# Fitting a nanobody to a bacterial response regulatory domain

How do you cover an oily patch of protein when charged groups sit right beside it? Burying hydrocarbon is generally favorable, but taking water away from a charge is costly unless a partner replaces it. Our target, a bacterial response regulatory domain-containing protein, poses this problem at a site where loops and helices mix hydrophobic and acidic side chains.

The structures and outcomes here are all computed from models of the interface, not measured.

Target sequence: MNDDDRPRKPKVIIVDDDRDTREMLTLALELEGFDVGQAANGLRLISAMHVDRPDVILLDVMMSWIDGFELCRAIKKNETFHDIPVIFVSARKSVEDERAGIEAGAIDYFSKPLDMDRLVGRIREILAGRGAVQLTAPA

Starting nanobody (VHH): QLQLVESGGGLVQAGGSMRLSCAASGTITVNLWGWHRQAPGKQRELVAKIYDGSTKYDDSVKGRFTISRDNTKNTVYLQMNSLKVEDTAVYYCAARNLDGLEPAYWGQGTQVTVSS

Here is the predicted structure of the unmutated complex.
């Protein structure tokens, strides 16, 4: 099969300052058929979005200059990027933190430690509802 | 284009006070301001920020430093009290229009030296 004839893999960008977390998520999502980018902070995410638009953003809440809630609100106000779904992935587990994430405009909130099957399933559900991407299960 | 100019740095004795200023010139509206610092051999770190009226501080400066904004002059200040030798660094102002997802603009930095 010629790679030029296949649909593009959906692109996920992971924003988290913890390298081990980014690498673990990258490996797990690549095995599920996603094209995965990484950003260590909000500045790197902003640059990456202008270069290669993602289909979904996985966003950590706890970052330094620009926190995840601030960044999510900014994305959702932006004329070019407001349509990109944002899922929070965070060590914060409280109902108040989850509500704050949804109020900032995220479509969902996952607390660590992650259930990867549920996270992947949610990403696929979100993308299938948009009708824009093919998710090819690896078997 | 946005240009940022820091001023107010210099030499001060431990326990003293100093006020840094950062003036923005240009046509771009900004809504996120930050003061960062870089000590010799260390990475640049956030010291204080203002976004949508809310302030946040690094734990090492809470209660000693205050960031404030002059709404009429497009200028941000860092009031530094009870200075310690560990506060010695080049201090950089940064600003951006975060809601526009614009690149950050940085000043050239101003040296603050705290002597014992």
């Amino acid at each position: 099969m010629n790679d030029d004839d296949r649909p593009r893999k959906p692109k996920v960008i992971i924003v988290d300052d913890d390298r081990d977390t980014r690498e673990m998520l990258t490996l797990a999502l690549e095995l599920e058929g996603f094209d995965v980018g990484q950003a260590a902070n909000g500045l790197r995410l902003i640059s990456a979005m202008h270069v290669d638009r993602p289909d979904v953003i996985l966003l950590d809440v706890m970052m330094s200059w620009i926190d995840g809630f601030e960044l999510c609100r900014a994305i959702k106000k932006n004329e070019t990027f407001h349509d990109i779904p944002v899922i929070f992935v965070s060590a914060r587990k409280s109902v108040e933190d989850e509500r704050a994430g949804i109020e900032a405009g995220a479509i969902d909130y996952f607390s660590k430690p992650l259930d990867m099957d549920r996270l992947v399933g949610r990403i696929r559900e979100i993308l299938a509802g948009r009708g824009a991407v093919q998710l090819t299960a690896p078997a | 284009q946005l240009q940022l100019v820091e001023s107010g740095g210099g030499l001060v004795q431990a326990g003293g006070s100093m006020r840094l200023s950062c003036a923005a010139s240009g046509t771009i509206t900004v809504n996120l301001w930050g003061w960062h610092r870089q000590a010799p051999g260390k990475q640049r770190e956030l010291v204080a920020k203002i976004y949508d009226g809310s302030t946040k501080y690094d734990d090492s400066v809470k209660g000693r430093f205050t960031i404030s904004r002059d709404n009429t002059k497009n200028t941000v200040y860092l009031q530094m009290n009870s200075l310690k030798v560990e506060d010695t660094a080049v201090y950089y102002c940064a600003a951006r229009n975060l809601d526009g997802l614009e690149p950050a603009y940085w000043g050239q930095g101003t040296q603050v030296t705290v002597s014992s």

Numbering runs sequentially along each chain, not by an antibody scheme. Every mutation is in the binder, and each design is compared with its parent, the best design so far.

## Leu98 to Ile

Is the Leu98 to Ile design predicted to bind more strongly than its parent, or more weakly?

Prediction: Far more weakly. In the parent, Leu98 of the binder's CDR3 loop rests against target Ile66 and Ala74. With isoleucine, the nanobody cannot be placed reliably. The two side chains differ only in where they branch, so shape probably matters here.

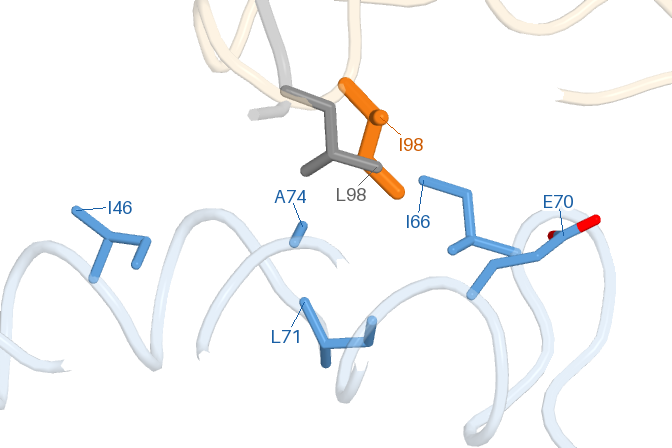
Leu98 to Ile, with the old side chain gray, the new one orange, and target residues including Ile66 and Ala74 blue. In every panel, a dashed line is a polar contact in that particular model; a bond that most other predictions lack is treated as absent in the text.

## Tyr51 to Asn and Asp99 to Arg

What's the computed binding verdict on Tyr51 to Asn with Asp99 to Arg?

Prediction: Unfavorable, with much weaker binding. The parent's CDR2 Tyr51 touches target Glu70, and its CDR3 Asp99 forms a salt bridge with target Lys77. Arginine could turn that attraction into repulsion, but the new complex is too uncertain to tell, and either mutation may be responsible.

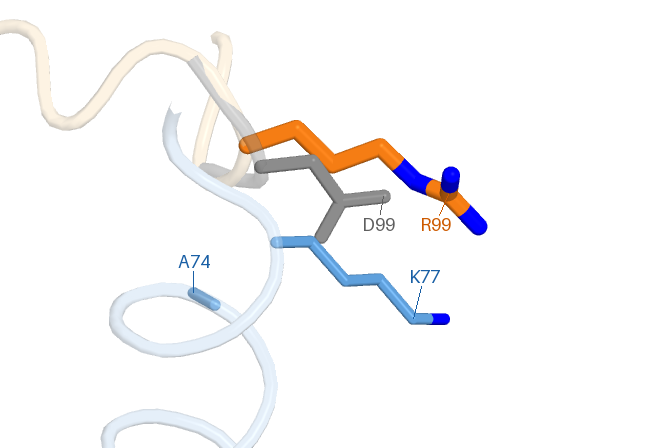
Asp99 to Arg beside target Ala74 and Lys77.

## Arg96 to Tyr and Leu98 to Lys

Does pairing Arg96 to Tyr with Leu98 to Lys enhance predicted affinity?

Prediction: No, it is greatly diminished. In the parent's CDR3, Arg96 lies against target Trp65 and Ile66, and Leu98 against target Ile66 and Ala74. No dependable binding arrangement emerges for this design. Burying lysine's charge is a plausible cost, though tyrosine may contribute too.

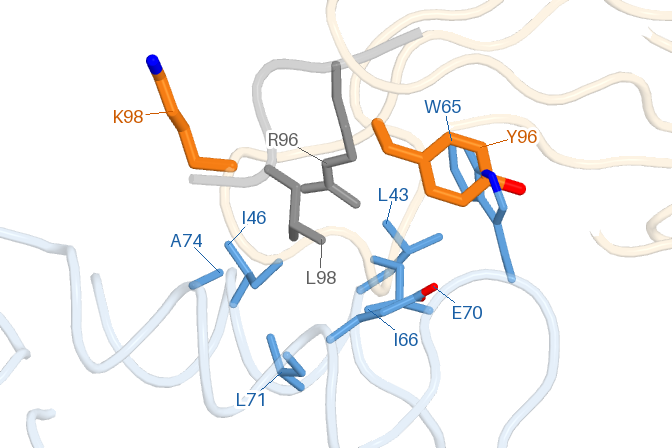
Arg96 to Tyr and Leu98 to Lys, overlaid on the parent's pose near target Trp65, Ile66 and Ala74.

## Gly100 to Leu

Should we expect a stronger or a weaker binder from Gly100 to Leu?

Prediction: A weaker one. The binder's CDR3 Gly100 only grazes target Asn78, and leucine leaves the docking uncertain. So little contact doesn't explain the loss. The loop may need glycine's backbone freedom or its small size.

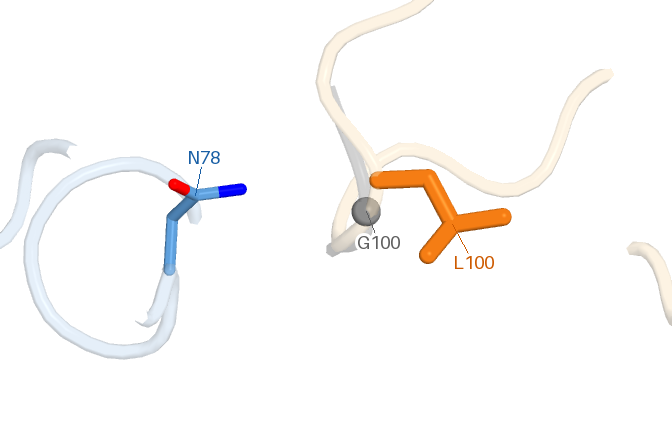
Gly100 to Leu next to target Asn78.

## Leu101 to Val

What's the modelled verdict on Leu101 to Val?

Prediction: Unfavorable, with far weaker binding. The binder's CDR3 Leu101 nestles among target Ile46, Ala74, Ile75, Asn78 and Phe81, while its backbone hydrogen-bonds to target His50. The valine design has no trustworthy placement. Being shorter, valine probably cannot fill this largely hydrophobic pocket.

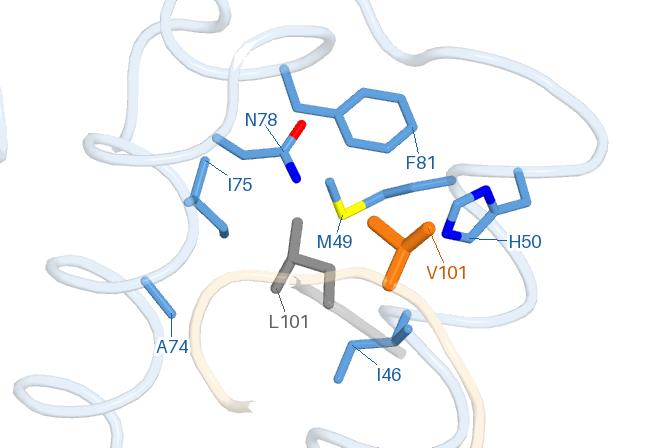
Leu101 to Val, overlaid on the parent's pose among target Ile46, His50, Ile75 and Phe81.

## Leu32 to Ile

Does Leu32 to Ile raise the expected affinity?

Prediction: No, it falls sharply. The parent's CDR1 Leu32 meets target Trp65 and Ile66, whereas the isoleucine design finds no convincing fit. Branching next to the backbone may keep the side chain from lying well against this target loop.

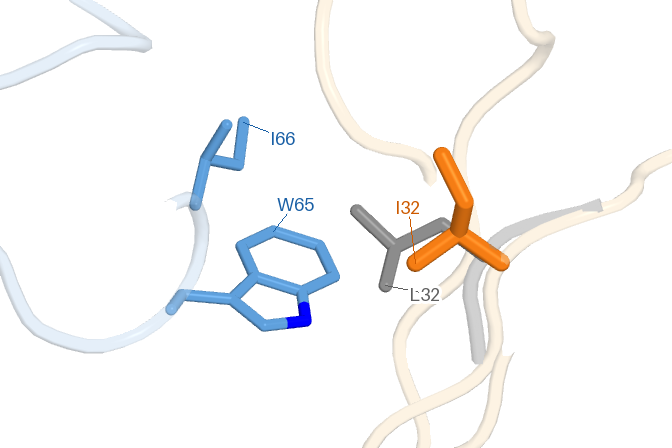
Leu32 to Ile, overlaid on the parent's pose beside target Trp65 and Ile66.

## Ala94 to Trp and Asp99 to Tyr

Do Ala94 to Trp and Asp99 to Tyr make a stronger or a weaker binder in the model?

Prediction: A much weaker one. In the parent's CDR3, Ala94 touches target Trp65 and Asp99 pairs with target Lys77. Tryptophan may crowd the first contact, and tyrosine lacks the charge for the second. The new geometry is unresolved, and the two effects cannot be separated.

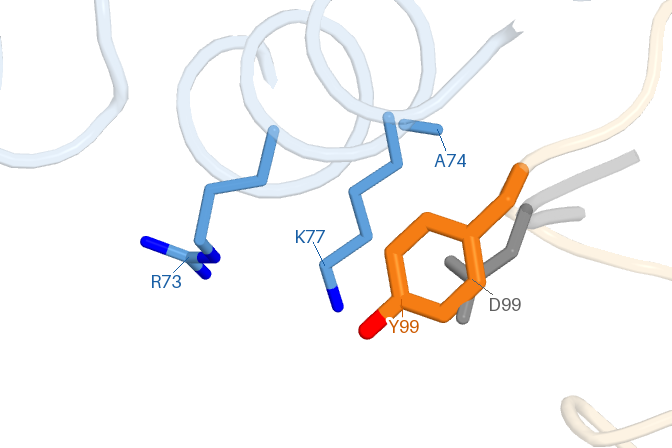
Asp99 to Tyr, overlaid on the parent's pose near target Arg73, Ala74 and Lys77.

## Leu98 to Val and Leu101 to Phe

How does predicted binding fare with Leu98 to Val and Leu101 to Phe?

Prediction: Unfavorably, as it weakens. Both CDR3 leucines cover hydrophobic surface around target Ala74. Shrinking one and enlarging the other keeps them oily but leaves the binding mode unclear, suggesting that hydrophobicity alone is not enough. The starting design remains the parent.

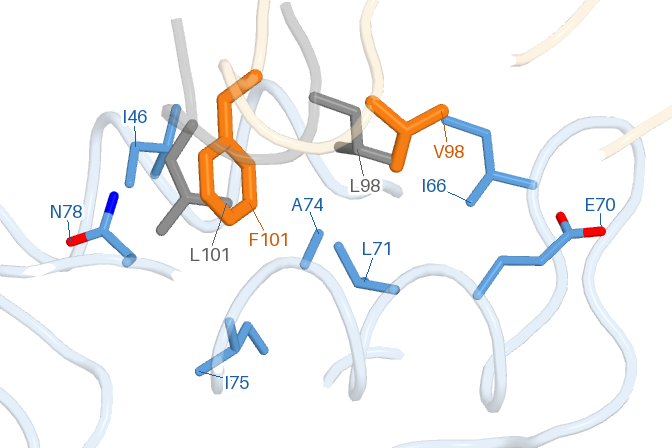
Leu98 to Val and Leu101 to Phe with target Ile46, Ile66, Ala74 and Ile75.

## Ser54 to Arg and Arg96 to Ile

Is computed affinity enhanced by Ser54 to Arg with Arg96 to Ile?

Prediction: Yes, greatly. Binder position 54, in CDR2, makes no steady target contact before or after. In CDR3, Ile96 keeps arginine's contact with target Trp65 but loses the one with Ile66. Elsewhere, the backbone of binder Gly100 gains a hydrogen bond to target Asn78, and binder Ala104 reaches target Leu43.

A compact, uncharged side chain may let CDR3 settle onto this oily surface, although neither mutation is tested alone. Both carry forward in the new parent.

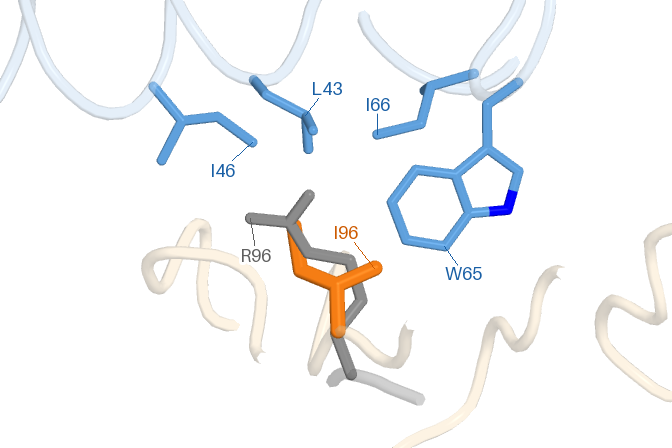
Arg96 to Ile with target Leu43, Ile46, Trp65 and Ile66.

## Leu32 to Phe

Which better describes the modelled Leu32 to Phe design: a stronger binder than its parent, or a weaker one?

Prediction: A stronger binder. In CDR1, Phe32 keeps leucine's contacts with target Trp65 and Ile66 and extends to target Glu70. The backbone of binder Trp33 now hydrogen-bonds to target Trp65, binder Lys49 adds a salt bridge to target Asp67, and binder Ile96 touches target Ile66. Binder Gly100 loses its hydrogen bond.

A broad, flat ring seems to suit this target loop better than leucine or isoleucine does. This design becomes the parent.

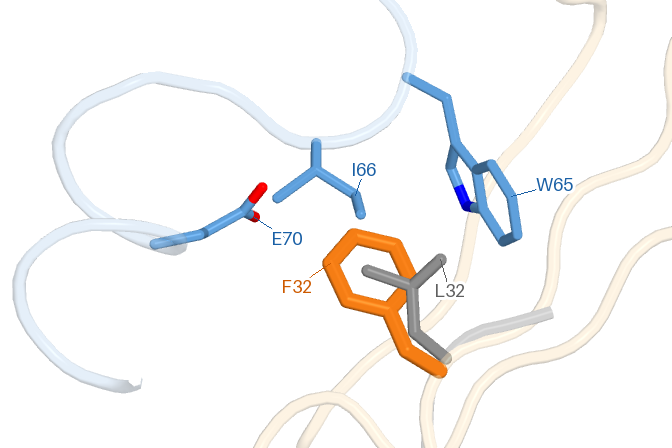
Leu32 to Phe against target Trp65, Ile66 and Glu70.

## Lys49 to Tyr and Leu98 to Phe

What's the predicted verdict on Lys49 to Tyr with Leu98 to Phe?

Prediction: Unfavorable, with much weaker binding. In CDR2, Tyr49 preserves lysine's packing and hydrogen bond with target Trp65 but loses the salt bridges to target Asp67 and Glu70. In CDR3, Phe98 trades target Glu70 for Ile46 and Leu71.

The nanobody shifts, and its Trp33 and His36 lose their contacts with target Trp65. New interactions, including a salt bridge from binder Arg54 to target Glu70, apparently cannot compensate.

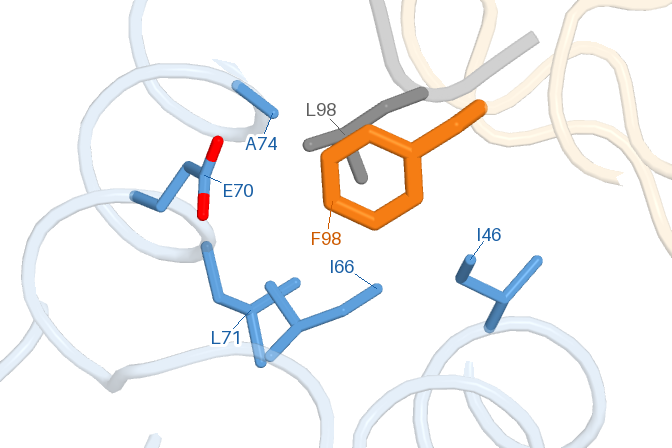
Leu98 to Phe among target Ile46, Ile66, Glu70, Leu71 and Ala74.

## Tyr51 to Arg

Does Tyr51 to Arg improve modelled affinity?

Prediction: No, it drops steeply. In this parent, CDR2 Tyr51 has no persistent target contact. Arginine forms a salt bridge with target Glu70, and contacts appear elsewhere with target Ser64 and Asn78. However, binder Lys49 loses target Asp67, binder Trp33 loses its hydrogen bond, and binder Leu98 leaves target Glu70. The added charge pair seems to disturb more than it supplies.

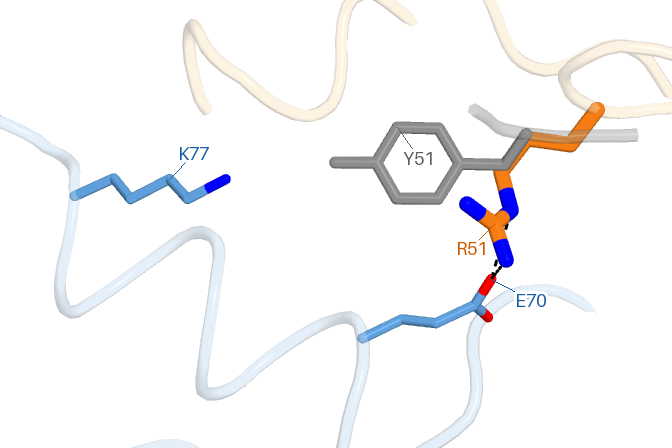
Tyr51 to Arg near target Glu70 and Lys77.

## Phe32 to Met and Lys49 to Glu

Is binding expected to be stronger or weaker with Phe32 to Met and Lys49 to Glu?

Prediction: Far weaker. Binder Met32 still touches target Trp65 and Ile66, but no longer Glu70. Binder Glu49 gives up lysine's salt bridges and its hydrogen bond to the target backbone, and puts a negative charge near target Glu70. Repulsion is a likely contributor, though methionine's share is unknown.

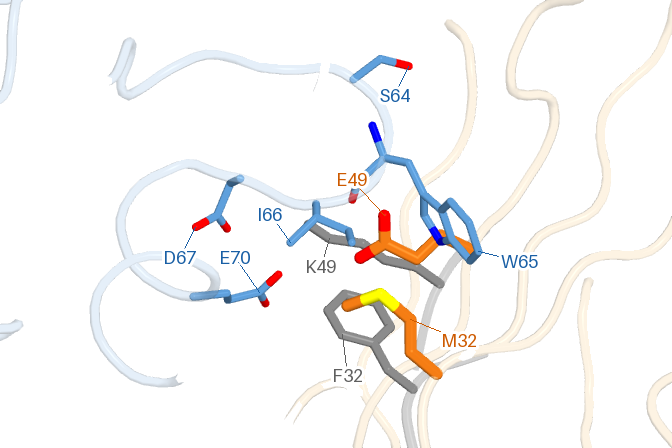
Phe32 to Met and Lys49 to Glu with target Trp65, Ile66, Asp67 and Glu70.

## Ala104 to Asp

What's the computed verdict on Ala104 to Asp?

Prediction: Unfavorable, with weaker binding. The binder's CDR3 Ala104 sits against target Leu43 and Trp65. Aspartate retains only Leu43, and binder Trp33 loses its hydrogen bond. A carboxylate is probably a poor neighbor for these nonpolar side chains.

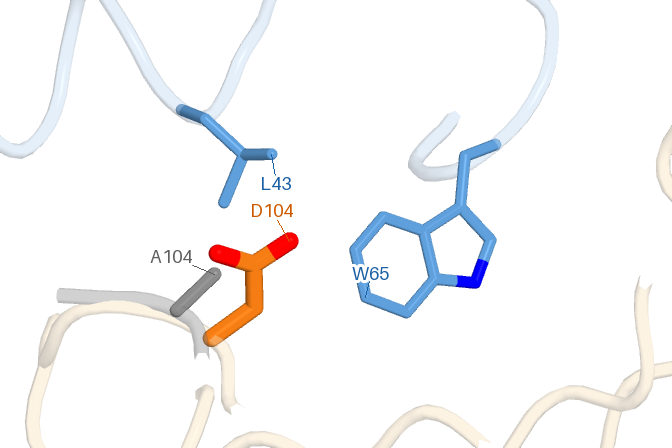
Ala104 to Asp beside target Leu43 and Trp65.

## Ala94 to Met

Does Ala94 to Met enhance predicted affinity over the parent?

Prediction: No, it is much diminished. The binder's CDR3 Ala94 touches target Trp65, yet the larger methionine makes no lasting target contact. Binder Phe32 and Trp33 also lose hold of that tryptophan, although binder Gly100 regains its hydrogen bond. Alanine's value may lie in the room it leaves for the target's ring.

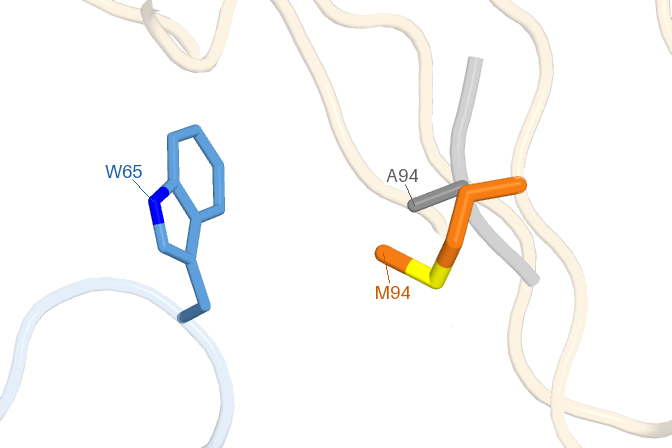
Ala94 to Met next to target Trp65.

## Lys49 to His and Ala104 to Ile

Do Lys49 to His and Ala104 to Ile give a stronger or a weaker predicted binder?

Prediction: A far weaker one. The parent's Lys49 engages target Trp65, Asp67 and Glu70, and its Ala104 meets target Leu43 and Trp65. The new complex is too doubtful to read contacts from. Histidine, shorter and mostly neutral, may fail to pair with the acids, and isoleucine may be too bulky.

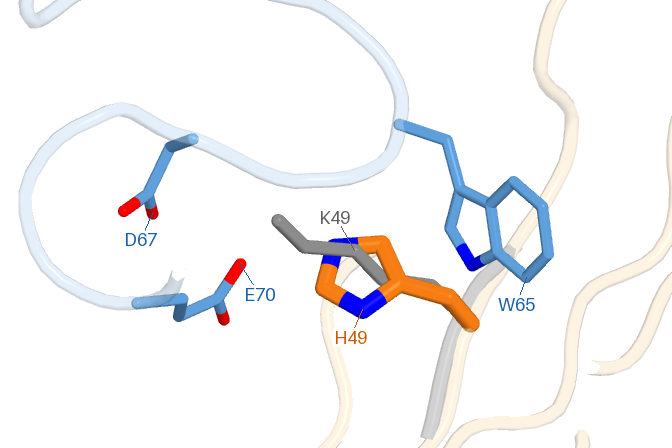
Lys49 to His, overlaid on the parent's pose near target Trp65, Asp67 and Glu70.

## Phe32 to Ile and Gly100 to Leu

How does modelled binding respond to Phe32 to Ile with Gly100 to Leu?

Prediction: Unfavorably, becoming much weaker. Binder Ile32 keeps target Trp65 but loses Ile66 and Glu70, and binder Lys49 parts from target Asp67. Binder Leu100, like glycine, merely brushes target Asn78. Each of these residues also lowers predicted binding when placed alone in the starting design, so both may contribute.

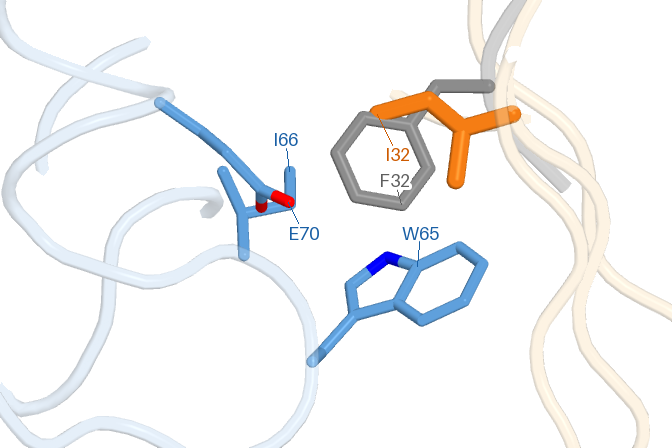
Phe32 to Ile with target Trp65, Ile66 and Glu70.

## What this target wants from a binder

The best design combines Leu32 to Phe, Ser54 to Arg and Arg96 to Ile. It is predicted to bind far more strongly than the start, through a confidently modelled interface.

Final sequence: QLQLVESGGGLVQAGGSMRLSCAASGTITVNFWGWHRQAPGKQRELVAKIYDGRTKYDDSVKGRFTISRDNTKNTVYLQMNSLKVEDTAVYYCAAINLDGLEPAYWGQGTQVTVSS

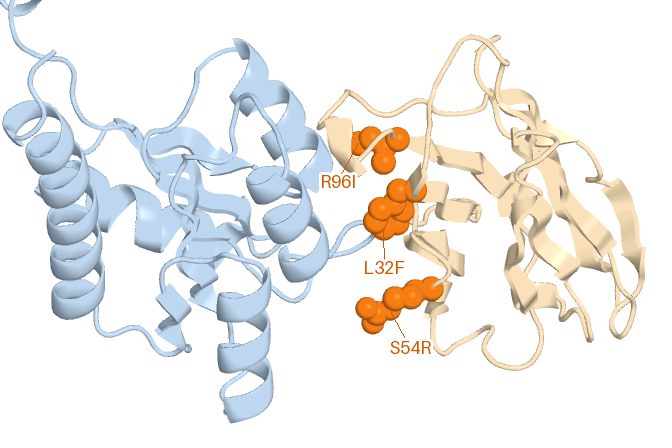
The final complex, with the target pale blue, the binder pale orange, and side chains that differ from the start as orange spheres.

The predictions favor a close-fitting cradle for target Trp65, built from binder Phe32, Lys49, Ala94, Ile96 and Ala104 together with framework His36 and Leu46. They prefer an aromatic ring at position 32 and small nonpolar side chains at 94 and 104. Isoleucine appears to suit 96, though its benefit is seen only alongside Arg54.

Next to that cradle, they favor a long, positive side chain at binder position 49 to pair with target Asp67 and Glu70. Against the target's helices, they favor leucines at binder positions 98 and 101, with glycine kept at 100.

The changes to avoid, on these predictions, are branching next to the backbone at binder positions 32, 98 and 101, bulk at 94, negative charge at 104 and probably 49, and arginine at 51. A new contact, even a salt bridge, needs weighing against what it disturbs around target Trp65.